Side-chain changes in a minibinder against a Bacillaceae DUF1797 protein

The starting design was a 73-residue minibinder, modelled with one strand along the edge of its target's sheet and two helices beside it. The target was a DUF1797 domain-containing protein from Bacillaceae.

Target sequence: MSENNELYTILETLETYSECDITHSFSEHDTDLLKVSYSHEAKVFVITQHNSVETYKDLPSALARLESLIDDLKSLAR

Starting design: SYQFNGFFTPRVTVTARKSQIPPVRRIIRDLRRKIQAEPDPNSPEAQVLRAQLRAFKRTLRALLGLPPQDDDD

A model of the two together, with the target as the first chain:
Amino acid sequence: MSENNELYTILETLETYSECDITHSFSEHDTDLLKVSYSHEAKVFVITQHNSVETYKDLPSALARLESLIDDLKSLAR
Amino acid sequence: SYQFNGFFTPRVTVTARKSQIPPVRRIIRDLRRKIQAEPDPNSPEAQVLRAQLRAFKRTLRALLGLPPQDDDD
Repeated sequence: MSENNELYTILETLETYSECDITHSFSEHDTDLLKVSYSHEAKVFVITQHNSVETYKDLPSALARLESLIDDLKSLAR
Repeated sequence: SYQFNGFFTPRVTVTARKSQIPPVRRIIRDLRRKIQAEPDPNSPEAQVLRAQLRAFKRTLRALLGLPPQDDDD
């Protein structure tokens, strides 16, 4: 329950306070696996993995992608 | 979703510029107001808000050049 709310709240905060250059990182053993931010100028969520950058125009699409990526990372971490 | 067992450590970072101090202070003020408005301090919503507040307070300390606080969660 609170886990899904936390991802939603992260994205909402990024969009609401887009004037602030906020980045949320998800790390394992001091290594950033995934970064999420919001570009105020482009009006998109930016999801960055080590070798790729993706953009999403709205919160629901960014949330769906972020949930999928987090689940994949949990599976790999075992 | 996102876990706290040491595999995924959530972190907030803000560009290390003094121009970011006012918007971070505003976020902290807004989070405090939202937490105080929660009718149940133990609700999942309140817990998420407090976790965010801790993250932005750490960020503000870093922007101000202050040492990190280990027991601020």

Binder strand residues T9, R11, T13 and T15 made backbone hydrogen bonds with target S27, S25, T23 and D21. The binder's first helix covered target Y17 and C20, its second lay against target E6, T9, T13 and I22, and its N-terminal loop reached target L33, L73 and K74. All structures and effects on binding described here came from computation, not experiment.

The first variant combined V14N and R26N. On the binder's strand, V14 had rested against target C20 and I22, while R26, in the first helix, had touched target Y17 and formed a salt bridge with E19. Predicted binding was weaker, and the binder could not be placed reliably. A polar amide may suit the greasy patch at target I22 poorly, though the two mutations were not separated.

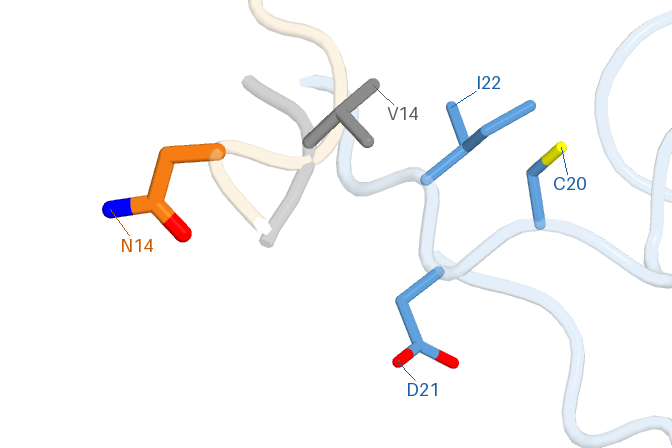
V14N beside target C20, D21 and I22, with the old side chain gray, the new one orange and target residues blue. These views use one predicted model apiece and draw its polar contacts as dashes; the discussion ignores those that don't recur across predictions.

R26K, again made on the starting design, changed only the arginine that met target Y17 and E19. The prediction was essentially unchanged. Lysine lost the salt bridge and only grazed Y17, suggesting that this charge pair contributed little.

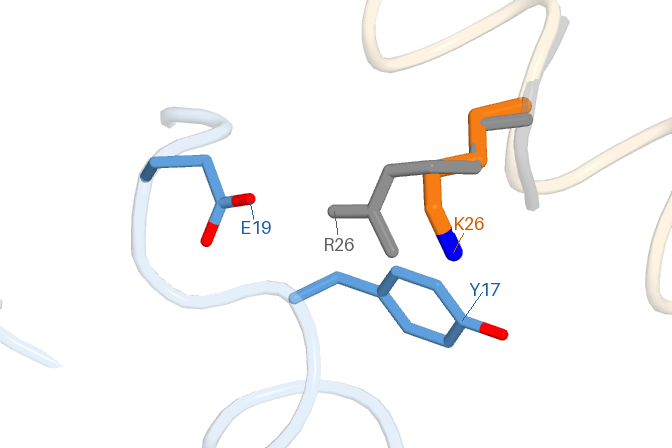
R26K with target Y17 and E19.

T9E altered the beginning of the binder's strand, where threonine had shared a backbone hydrogen bond with target S27. The variant came out level with the start. Glutamate found no lasting contact, and the backbone bond from binder T15 to target D21 also disappeared, so the ends of the pairing seemed to tolerate some fraying.

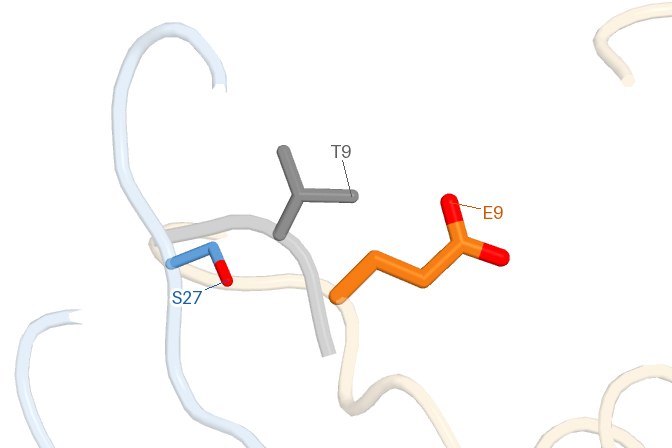
T9E next to target S27.

R11L and F56E came together. Binder R11 had paired with the backbone of target S25 and made salt bridges with target D30 and D32, and F56, in the second helix, had leaned on target T13 and I22. This variant came out behind in the prediction, with no dependable binding arrangement. Losing the salt bridges or putting a charge against isoleucine could each have been responsible.

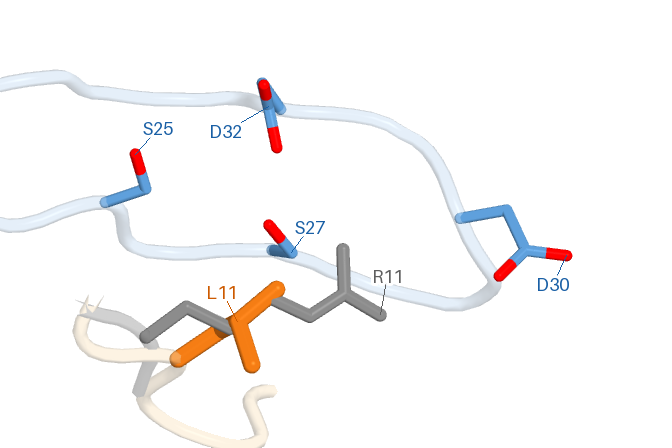
R11L among target S25, S27, D30 and D32.

Q3N shortened a binder loop residue that had no consistent contact with the target. Predicted binding stayed about the same. Asparagine found no partner either, as might be expected for a conservative change outside the interface.

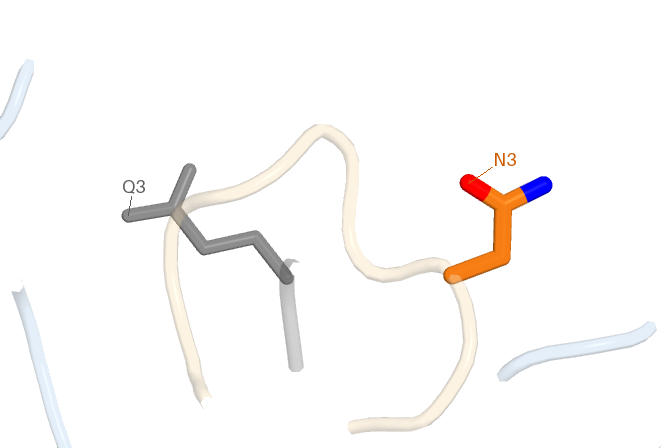
Q3N, with the old binder laid onto the new pose and no target residue near enough to draw.

The next variant carried T13H and P23T. Binder T13 had paired with the backbone of target T23, and binder P23, in the first helix, had sat against target C20. Predicted binding was much stronger, and this became the best design so far. H13 kept the backbone bond, while the new threonine lay against target E19. Binder Q20 moved its hydrogen bond from the backbone of target D21 to that of E19, and both Q20 and V14 left target C20. Binder L31 and P44 gained contacts with target Y17 and E6, respectively. Removing a rigid proline may have let the helices settle differently, but this variant alone could not assign the credit.

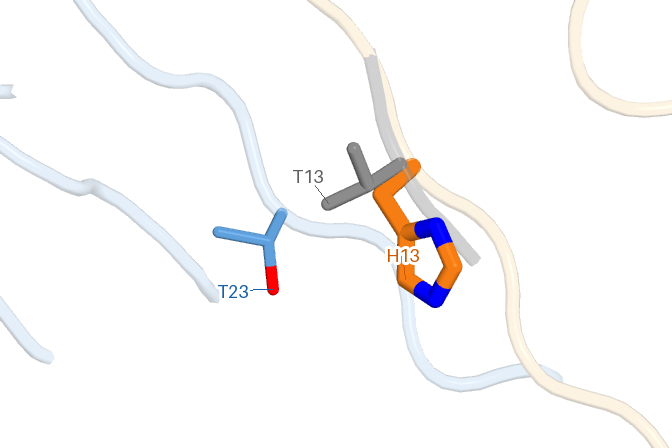
T13H opposite target T23.

On that new background came A16M and L49T. Binder A16, in a loop, had only brushed target C20, and L49, in the second helix, had rested on target T9. The pair fell far behind in the prediction. Methionine made fuller contact with C20, but threonine scarcely reached target T9, and binder D30 and L31 stopped packing against target Y17. Either added bulk in the loop or lost bulk on the helix could have disturbed the fit.

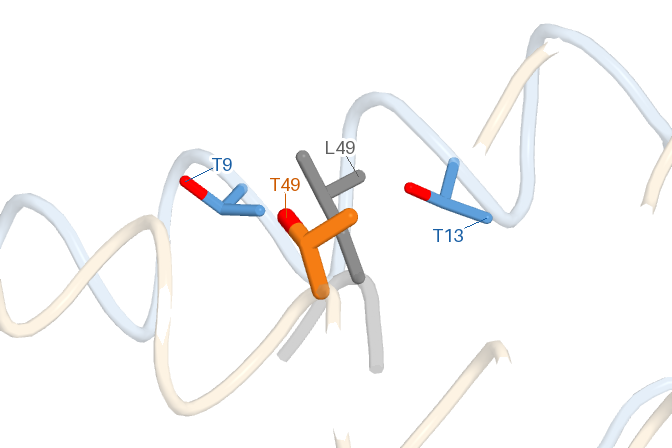
L49T facing target T9 and T13.

F4D and F8A replaced aromatic rings in the binder's N-terminal loop. In the best design so far, F4 had touched target L7, I70 and K74, and F8 had touched target L73. Predicted binding was much weaker, and no trustworthy placement emerged. This largely nonpolar surface probably needed some hydrophobic cover, which aspartate and alanine would hardly supply.

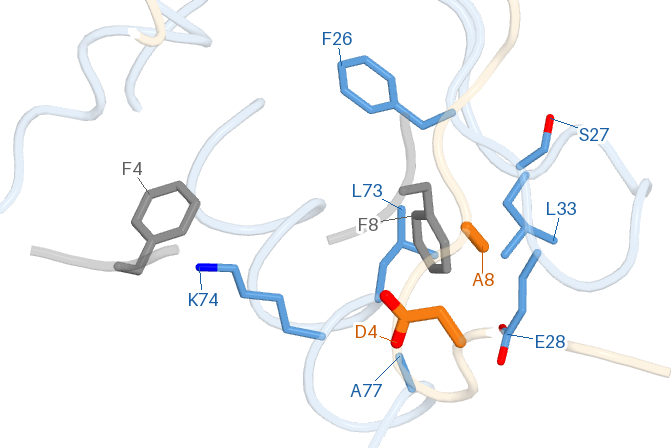
F8A and F4D laid onto the earlier design's pose, with target F26, S27, E28, L33, L73, K74 and A77.

Y2W enlarged a binder loop residue that had only skimmed target S2. It made no appreciable difference to the prediction. Tryptophan lightly touched target E6 and I10, apparently too loosely for the larger ring to matter.

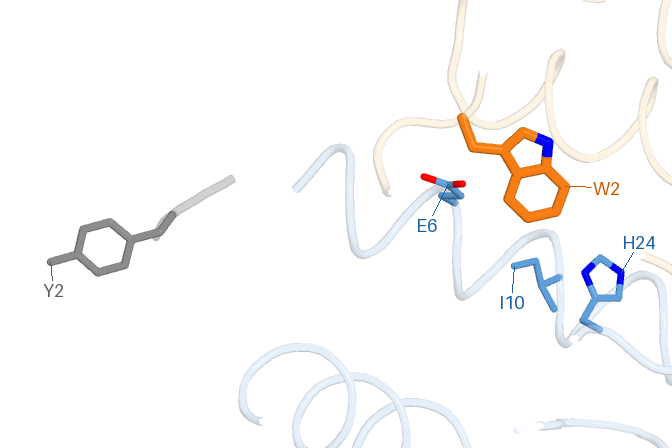
Y2W near target E6, I10 and H24, with the old binder laid onto the new pose.

V14R and I27W changed the binder's strand valine, which had contacted target I22, and a first-helix isoleucine, which had contacted target Y17. The variant came out far behind in the prediction, and its position on the target was uncertain. Both replacements were much larger and one was charged, so crowding or burial of that charge was a plausible cause.

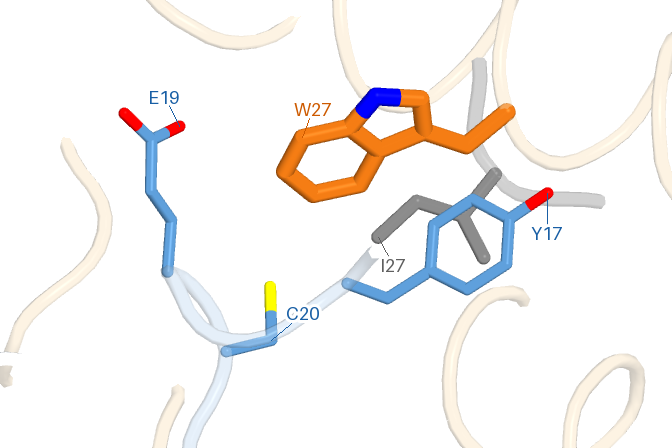
I27W beside target Y17, E19 and C20.

E45L and F56M both lay in the binder's second helix. E45 had touched and hydrogen-bonded to target N5, and F56 had covered target C20 and I22. Predicted binding weakened. Leucine touched target N5 and T9 without the hydrogen bond, methionine made only glancing contact with C20 and I22, and binder L49 lost target T9. Thinner packing at position 56 may have mattered, but it was not tested separately.

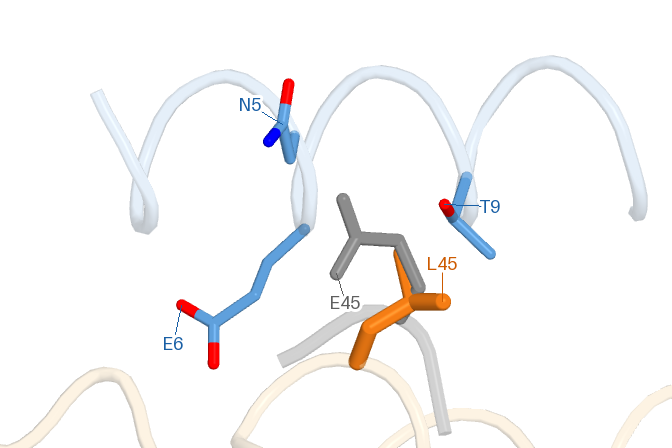
E45L with target N5, E6 and T9.

Another variant paired K34R with E45P. Binder K34, in the first helix, had just reached target Y17, and E45 had held its hydrogen bond to target N5. This one came out ahead in the prediction and became the best design so far. Arginine formed a salt bridge with target E12 and a hydrogen bond to Y17, while proline nestled against target N5 and T9. Arginine's broad guanidinium group can serve neighbouring partners at once, which offered one likely explanation, though proline could also have contributed.

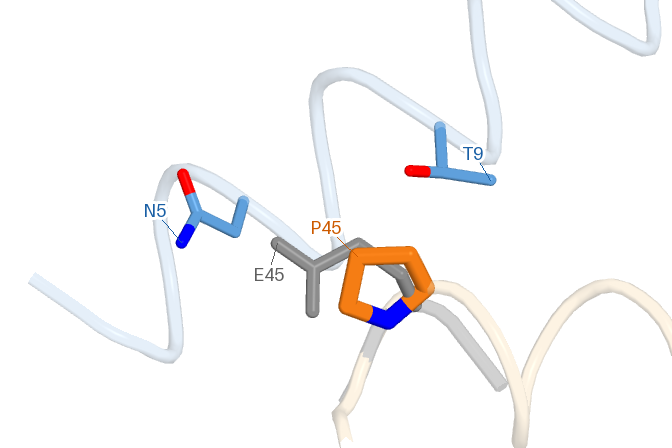
E45P against target N5 and T9.

T15K and P45E followed. Binder T15 had paired with the backbone of target D21, and P45 had touched target N5 and T9. Predicted binding held steady, and neither mutation was kept. Lysine preserved the backbone bond, glutamate regained its hydrogen bond to N5, and binder T9 picked up a backbone bond with target S27. Unless lysine masked a loss, the proline was dispensable, pointing to K34R as the main source of the preceding gain.

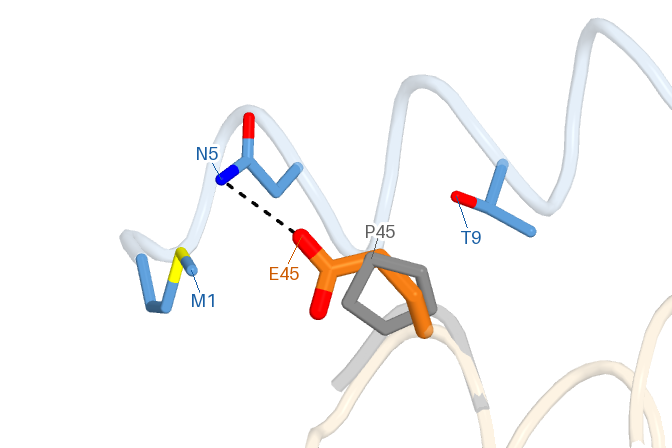
P45E with target M1, N5 and T9.

V48Y and F56W put larger side chains on the binder's second helix, where V48 had met target E6, T9 and I10, and F56 had met target C20 and I22. The result was much weaker predicted binding. Tyrosine kept E6 and I10 but lost T9, tryptophan kept the old partners, and binder F8 gained target L33 and L73. Those contacts did not explain so large a drop, although the extra bulk may have strained the fit.

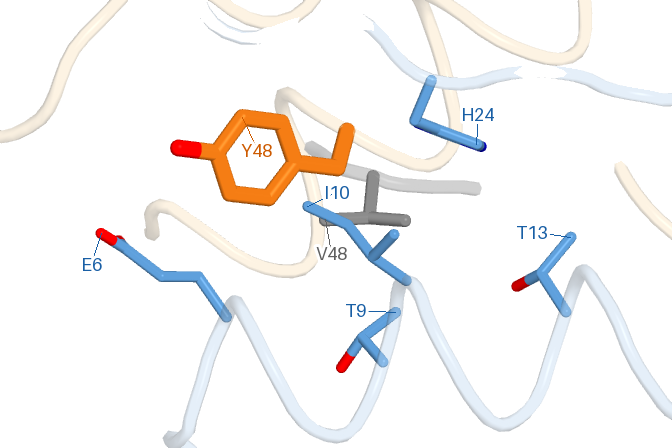
V48Y among target E6, T9, I10, T13 and H24.

L49Y changed the neighbouring binder leucine, which had lain on target T9. Predicted binding was stronger, making this the best design so far. Tyrosine spanned target T9 and T13, and binder F4 gained contacts with target E6, L7 and F26. Binder D30 lost its hydrogen bond to target Y17, and Q52 no longer packed against target T13. The ring's wider coverage of the target helix probably helped outweigh those losses.

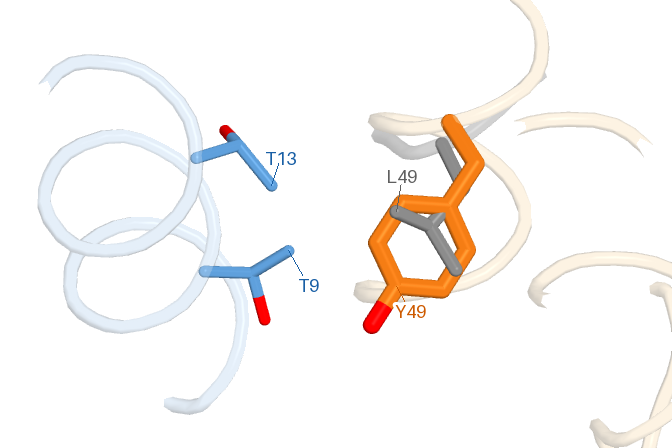
L49Y facing target T9 and T13.

H13T restored the binder's original threonine where histidine had paired with the backbone of target T23. The prediction hardly moved, so histidine stayed. The backbone bond survived, although binder F8 lost contact with target S27. Either side chain seemed adequate here, suggesting that P23T had driven the earlier large gain.

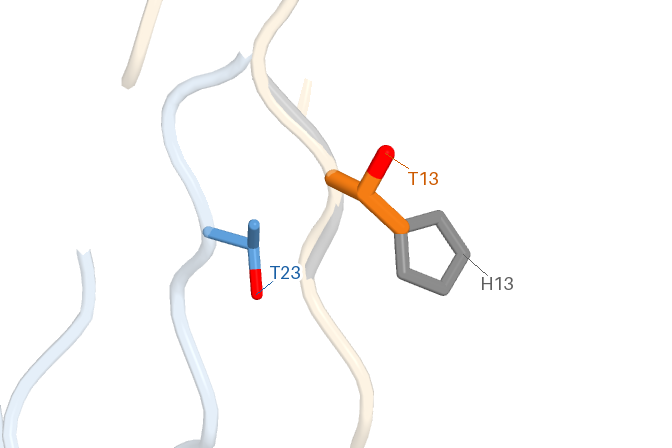
H13T opposite target T23.

F4G came with R34P. Binder F4 had contacted target E6, L7, F26 and I70, while R34 had engaged target E12 and Y17. The variant finished behind in the prediction. Neither new residue held a stable contact, binder F7 lost target K74, binder D30 lost target Y17, and binder Q52 shifted its packing from target H24 to T13. Losing either side chain could have hurt, and proline may also have distorted the first helix.

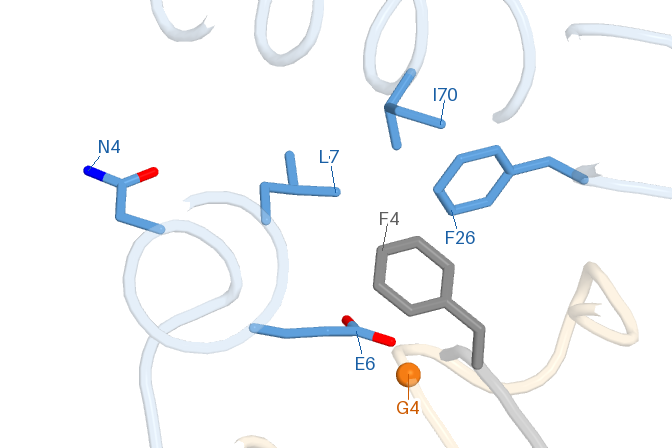
F4G with target N4, E6, L7, F26 and I70.

F4L was combined with H13T, replacing the same binder phenylalanine at target E6, L7, F26 and I70 and the histidine paired with target T23. Predicted binding was about equal, and the variant was not carried forward. Leucine touched target A77 instead, and threonine kept the backbone bond. Position 4 therefore did not appear to require an aromatic ring or that particular set of contacts.

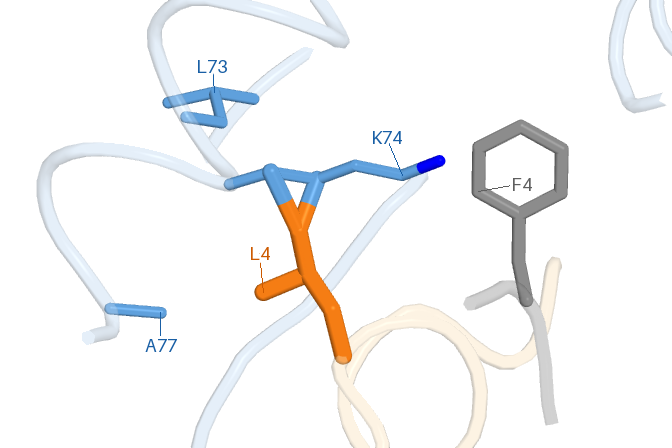
F4L near target L73, K74 and A77, with the old binder laid onto the new pose.

The best design overall carried T13H, P23T, K34R, E45P and L49Y. It came out far ahead of the start in the prediction, with a confidently modelled interface.

Final design: SYQFNGFFTPRVHVTARKSQIPTVRRIIRDLRRRIQAEPDPNSPPAQVYRAQLRAFKRTLRALLGLPPQDDDD

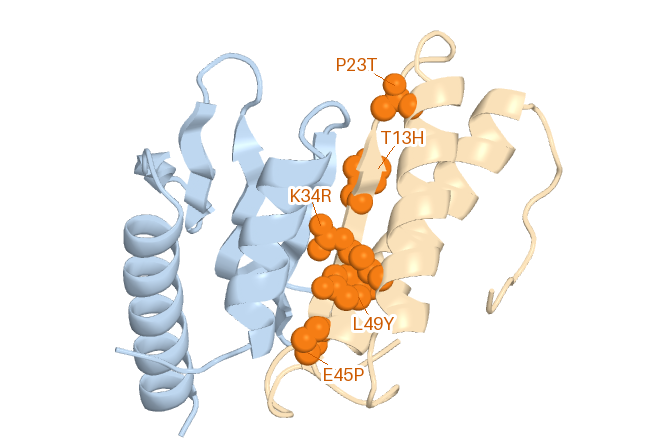
The whole final complex, with the target pale blue, the binder pale orange and side chains that differ from the start as orange spheres.

For this target, the predictions favored a binder strand paired along target D21 to S27 through binder positions 9, 11, 13 and 15. Because those bonds used the backbone, positions 9, 13 and 15 accepted the other side chains tried. The better designs kept binder R11 near target D32, with compact V14 and aromatic F56 over target I22, although these positions were only changed in double mutants.

Along the target helix, the predictions favored threonine over proline at binder position 23, beside target E19, and arginine at 34, linking target E12 and Y17. Both preferences were inferred from paired mutations and later reversions. The most direct evidence was for tyrosine at binder position 49, across target T9 and T13. Branched hydrophobic I27 and V48 stayed in place on the binder, while position 45 took proline or glutamate.

The binder's N-terminal loop fared best in the predictions with hydrophobic side chains, phenylalanine or leucine at 4 and phenylalanine at 8. The changes to avoid, all seen only in pairs, were stripping that loop of hydrophobic bulk, putting polar or charged groups at 14 or 56, enlarging 27, 48 or 56, shrinking 49, and placing proline at 34.